Engineer: The surface our nanobody covers on archaeal Gar1, a component of the H/ACA RNA-protein complex, is mostly beta strand, with adjoining loops and a little helix.

The target sequence is: MLYLSSQFKKSSHLKLKNWIRLNLAYLGLSKKHAIFRARRWEKSLERIFKKTLYTEKYEEIGKIHDIFGPVKMPFISVKVQNEDFDPHGKFYAKLT

The starting nanobody is: QVQLVESGGGLAQAGGSLRLSCAASGRTSSIILMAWFRQPPGKEREFVAAGFFSLGLTYYADSVKGRFTISRDNAKNTVYLQMNSLKPEDTAVYYCAAYDPSVPRPIGEYSYWGQGTQVTVSS

Analyst: The structures and binding outcomes here are all computed, with no experiments behind them. Numbering runs sequentially along each chain and follows no antibody scheme.

Engineer: For the first trial, true or false: Y59L, in CDR2, would boost the binder's affinity.

Analyst: False; predicted affinity goes down. The binder's Tyr59 rests against target Leu27 and Phe75, and with leucine the complex has no reliable predicted arrangement. The smaller side chain may cover that hydrophobic patch less well. The starting design remains the current lead.

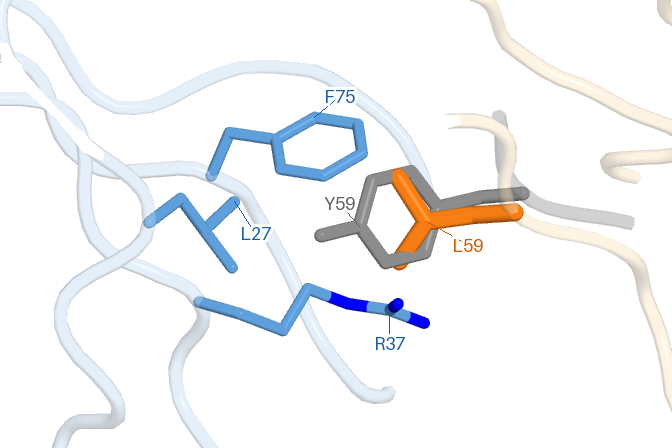
Y59L is shown near target Leu27, Arg37 and Phe75, with the old side chain gray, the new one orange and target residues blue. Only one of the repeated predictions is pictured each time, with dashes for its possible hydrogen bonds; some don't hold up in repeat predictions, and the text doesn't count them.

Engineer: How would Y99E, in CDR3, change engagement with the target?

Analyst: It is predicted to weaken engagement. The binder's Tyr99 hydrogen-bonds to target Asp66 and Ser77 and lies against Phe68. The variant cannot be placed with confidence, but glutamate would plausibly bring negative charge beside Asp66 while giving up the ring's packing.

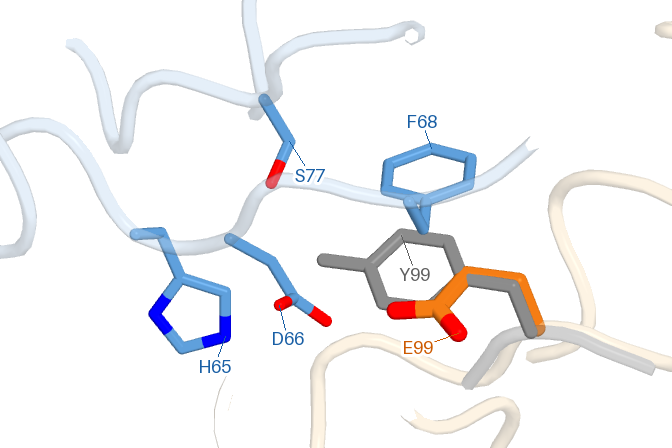
Y99E is shown with target His65, Asp66, Phe68 and Ser77.

Engineer: How does F52K, in CDR2, change affinity?

Analyst: It probably lowers it, and the predicted drop is large. The binder's Phe52 sits in a hydrophobic cluster of target Ile35, Phe68 and Phe75. No dependable binding geometry emerges for lysine; my inference is that burying a charge there is costly.

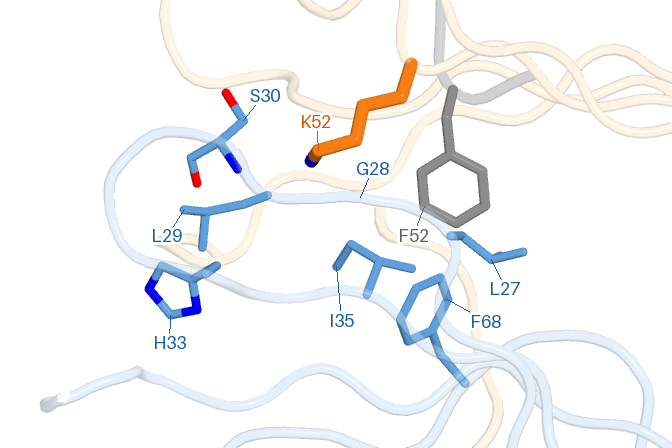
F52K appears among target residues including Leu27, Ile35 and Phe68.

Engineer: Is binding enhanced by S54D, also in CDR2?

Analyst: Yes, enhanced in the prediction. The binder's Ser54 hydrogen-bonds to target Ser30, whereas aspartate forms a salt bridge with Lys31 in the adjoining target loop. Pairing opposite charges likely accounts for the gain. S54D is carried forward in the current lead.

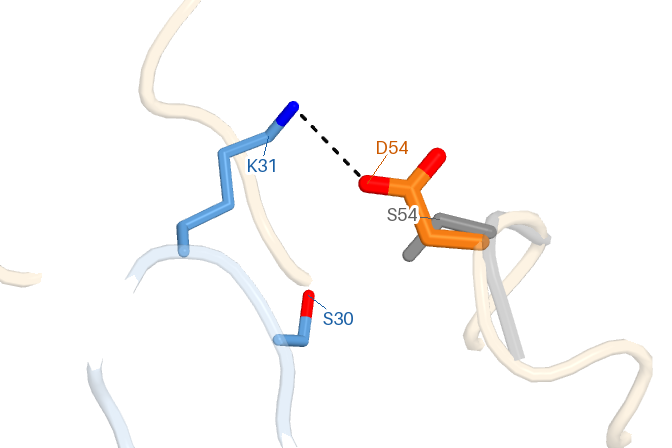
S54D is shown beside target Ser30 and Lys31.

Engineer: Describe how the F52D variant binds compared with the current lead.

Analyst: It is modelled to bind more weakly. Aspartate gives up the ring's contacts with target Ile35, Phe68 and Phe75 and only grazes Ser30. Other contacts shift: binder Ala50 reaches target Phe75, for example, while binder Tyr99 loses its hydrogen bond to Asp66. Neither charge seems to suit this hydrophobic cluster.

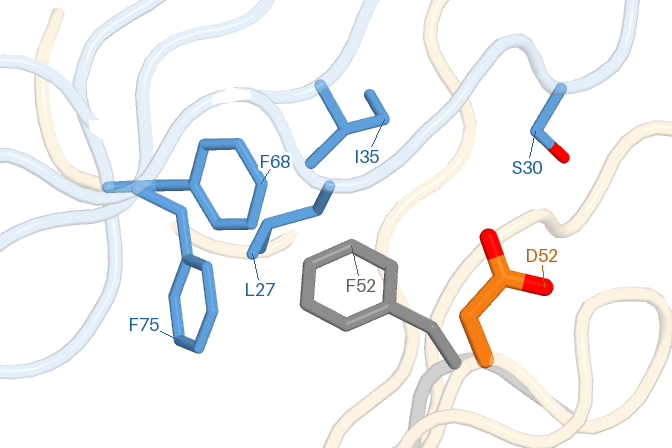
F52D appears with target Leu27, Ser30, Ile35, Phe68 and Phe75.

Engineer: Would adding Y59L improve our hit now that S54D is present?

Analyst: No, it is again a predicted setback. Leucine keeps the contact with target Phe75 but loses Leu27, which suggests that tyrosine's reach is needed to span both. New contacts from binder Leu33 to target Phe75 and binder Leu55 to target Leu29 do not make up for it.

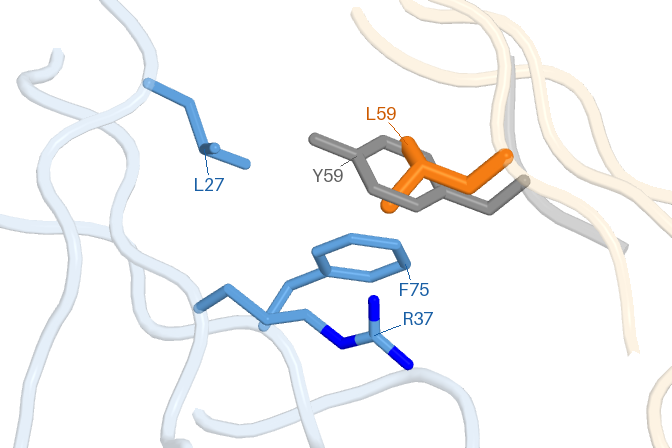
Y59L is shown alongside target Leu27, Arg37 and Phe75.

Engineer: True or false: Y99N would boost affinity.

Analyst: False; computed affinity falls. Asparagine still hydrogen-bonds to target Asp66 and touches Phe68, but the bond to Ser77 is gone. Binder Ile32 also loses contact with target His33 and Ile35. A short polar side chain apparently does only part of tyrosine's job.

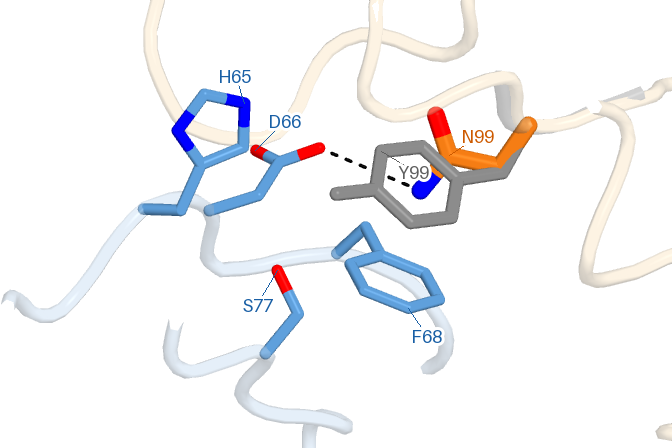
Y99N appears with target His65, Asp66, Phe68 and Ser77.

Engineer: How would P101E, in CDR3, change engagement?

Analyst: It is expected to weaken engagement sharply. The binder's Pro101 leans on target His33, and its backbone hydrogen-bonds to His65. The glutamate variant has no trustworthy placement. Losing proline may loosen the loop, and target Asp66 nearby may repel the new charge.

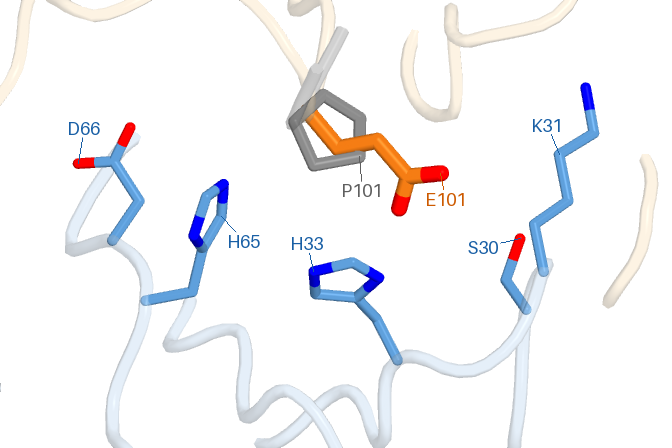
P101E is shown near target residues including His33, His65 and Asp66.

Engineer: How does Y99L change affinity?

Analyst: It probably lowers it, going by the prediction. Leucine retains packing against target Phe68 but cannot hydrogen-bond to Asp66 or Ser77. Binder Ile32 and Tyr59 also lose contacts, although Asp54 and Leu55 gain some. Together, the swaps here suggest that the site needs both tyrosine's ring and its hydroxyl.

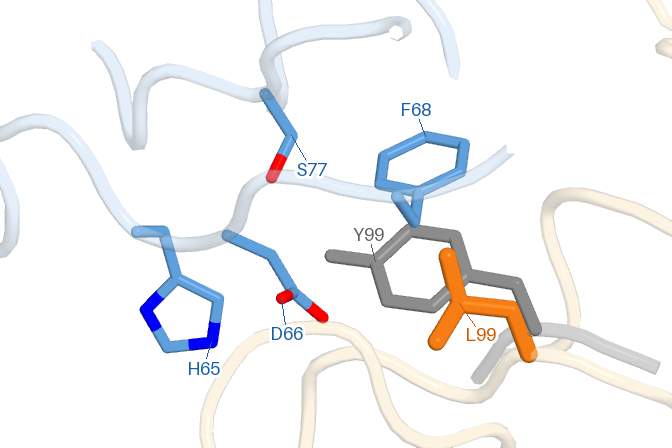
Y99L is shown beside target His65, Asp66, Phe68 and Ser77.

Engineer: Is binding enhanced by S30Y, in the binder's CDR1?

Analyst: No, predicted binding is essentially unaltered. Serine and tyrosine both just brush target Lys31, so the added ring seems to find little to hold. Binder Leu33 picks up target Phe75 without evident benefit, and the swap is not kept.

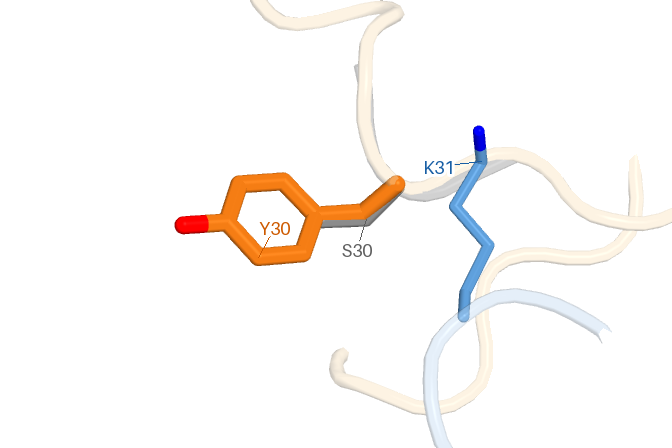
S30Y appears next to target Lys31.

Engineer: Describe how L55F, in CDR2, binds compared with the current lead.

Analyst: It binds far more weakly in the prediction. The binder's Leu55 fits against target Leu27, Gly28, Ser30 and Ile35. With phenylalanine the binding geometry is uncertain; a larger, rigid ring may not fit so close to the strands.

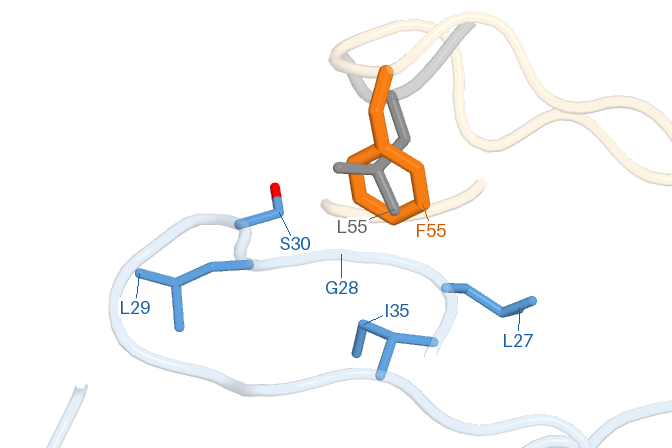
L55F is shown with target Leu27, Gly28, Leu29, Ser30 and Ile35.

Engineer: Would adopting S102G, in CDR3, improve our hit?

Analyst: No, it is predicted to be a lateral change. Neither serine nor glycine makes a lasting contact with the target, which probably explains the indifference. Binder Leu33 again gains contact with target Phe75, but the current lead stays as it is.

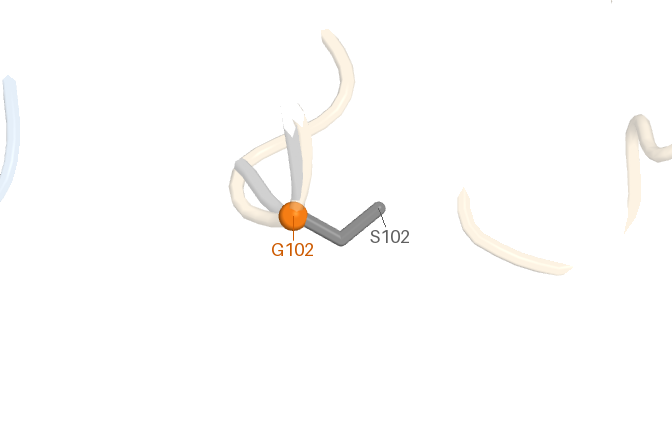
S102G is shown with no target residue close enough to draw.

Engineer: True or false: S30A would boost the binder's affinity.

Analyst: False; predicted affinity stays level. Alanine, like serine, only skims target Lys31. With small and large replacements both tolerated, this binder position appears to contribute little. Serine stays.

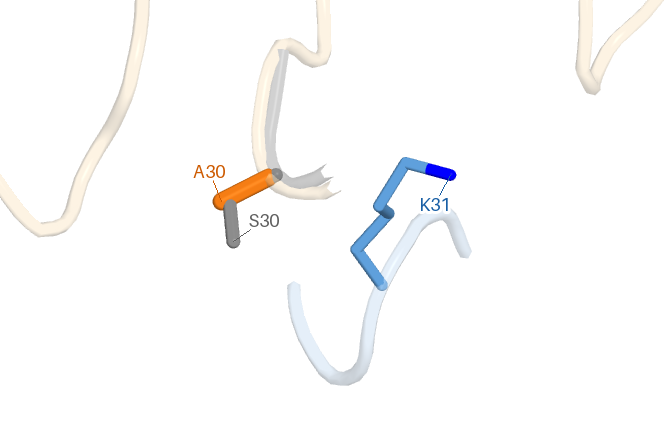
S30A is shown beside target Lys31.

Engineer: How would L33N, in CDR1, change engagement?

Analyst: It is predicted to strengthen engagement greatly. The binder's Leu33 lies against target Phe68, and asparagine does too. Elsewhere, binder Ala50 gains contact with target Phe75, while binder Tyr110 loses its hydrogen bond to the backbone of target Gly69. These contacts do not explain so large a gain. L33N joins S54D in the current lead.

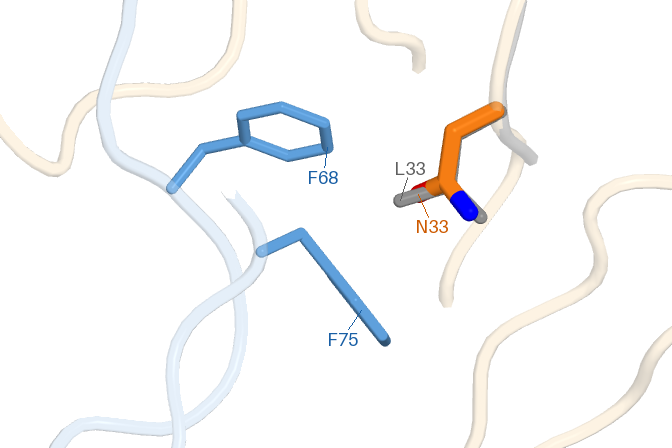
L33N appears with target Phe68 and Phe75.

Engineer: How does D54P change affinity?

Analyst: The prediction is that it probably lowers it. The binder's Asp54 pairs with target Lys31, whereas proline holds no stable contact. Binder Leu55 also loses target Ser30, though binder Tyr59 gains Arg37. This fits the idea that the salt bridge matters, and aspartate stays.

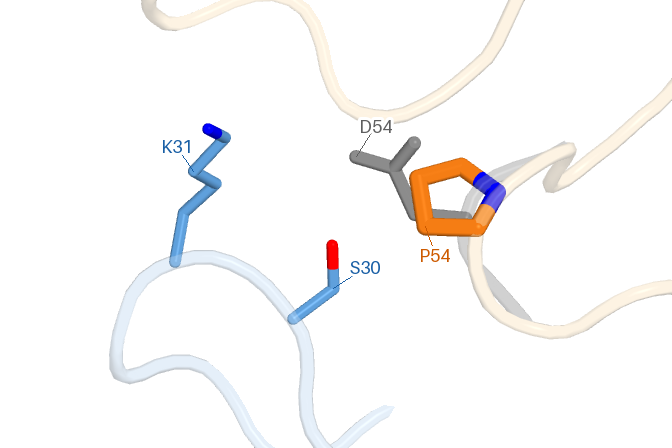
D54P is shown near target Ser30 and Lys31.

Engineer: Is binding enhanced by F52Y?

Analyst: No, predicted binding is greatly diminished. Tyrosine meets target Ile35, Phe68 and Phe75 just as phenylalanine does, and the binder's framework Phe37 gains contact with target Gly69, so the contacts alone do not explain the loss. Burying a hydroxyl without a partner may be costly, consistent with lysine and aspartate also faring poorly here.

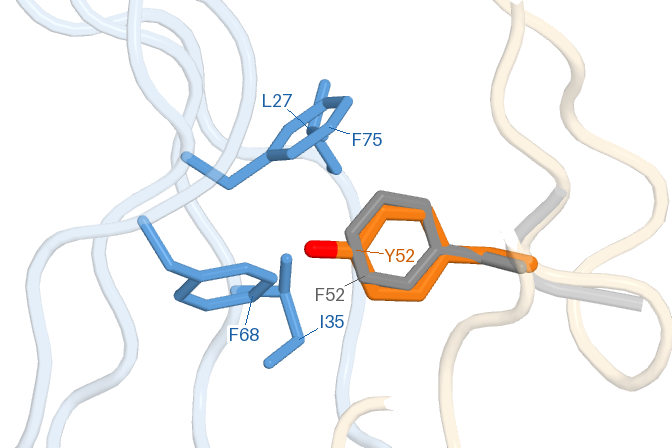
F52Y appears with target Leu27, Ile35, Phe68 and Phe75.

Engineer: Which design comes out best overall?

Analyst: L33N/S54D, which has a confidently modelled interface and is predicted to bind far better than the start.

Its sequence is: QVQLVESGGGLAQAGGSLRLSCAASGRTSSIINMAWFRQPPGKEREFVAAGFFDLGLTYYADSVKGRFTISRDNAKNTVYLQMNSLKPEDTAVYYCAAYDPSVPRPIGEYSYWGQGTQVTVSS

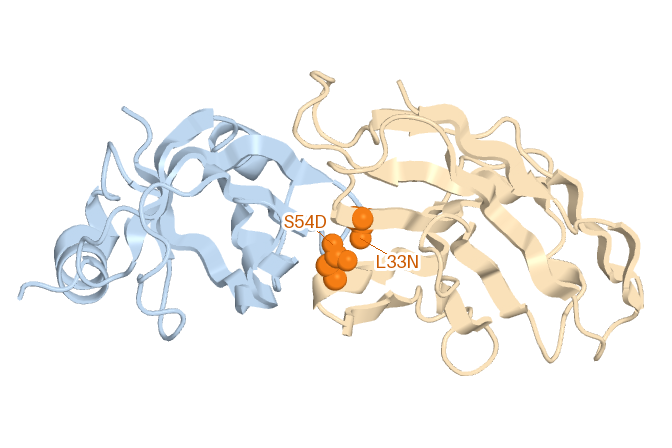
The whole final complex shows the target in pale blue and the binder in pale orange, with the L33N/S54D side chains as orange spheres.

Engineer: What does this target want from a binder?

Analyst: The predictions favor hydrophobic cover for target Leu27, Ile35, Phe68 and Phe75. On the binder, that means phenylalanine at 52, leucine at 55 and a tyrosine's reach at 59. They also favor particular polar groups: asparagine at 33 beside target Phe68, aspartate at 54 for target Lys31, and tyrosine at 99, which both packs and hydrogen-bonds to target Asp66 and Ser77. Proline is favored over glutamate at binder position 101.

Other modelled contacts are untested by these trials. Binder Arg105 forms a salt bridge with target Asp66, binder Ile107 nestles against target Glu46, Phe49 and Ile67, and binder Gly108 pairs backbone to backbone with that same Ile67.

Binder positions 30 and 102 tolerate the swaps tried but offer no gain. The predictions argue against charge or even a hydroxyl at 52, an aromatic ring at 55, shorter side chains at 59 and 99, proline at 54, and glutamate near target Asp66.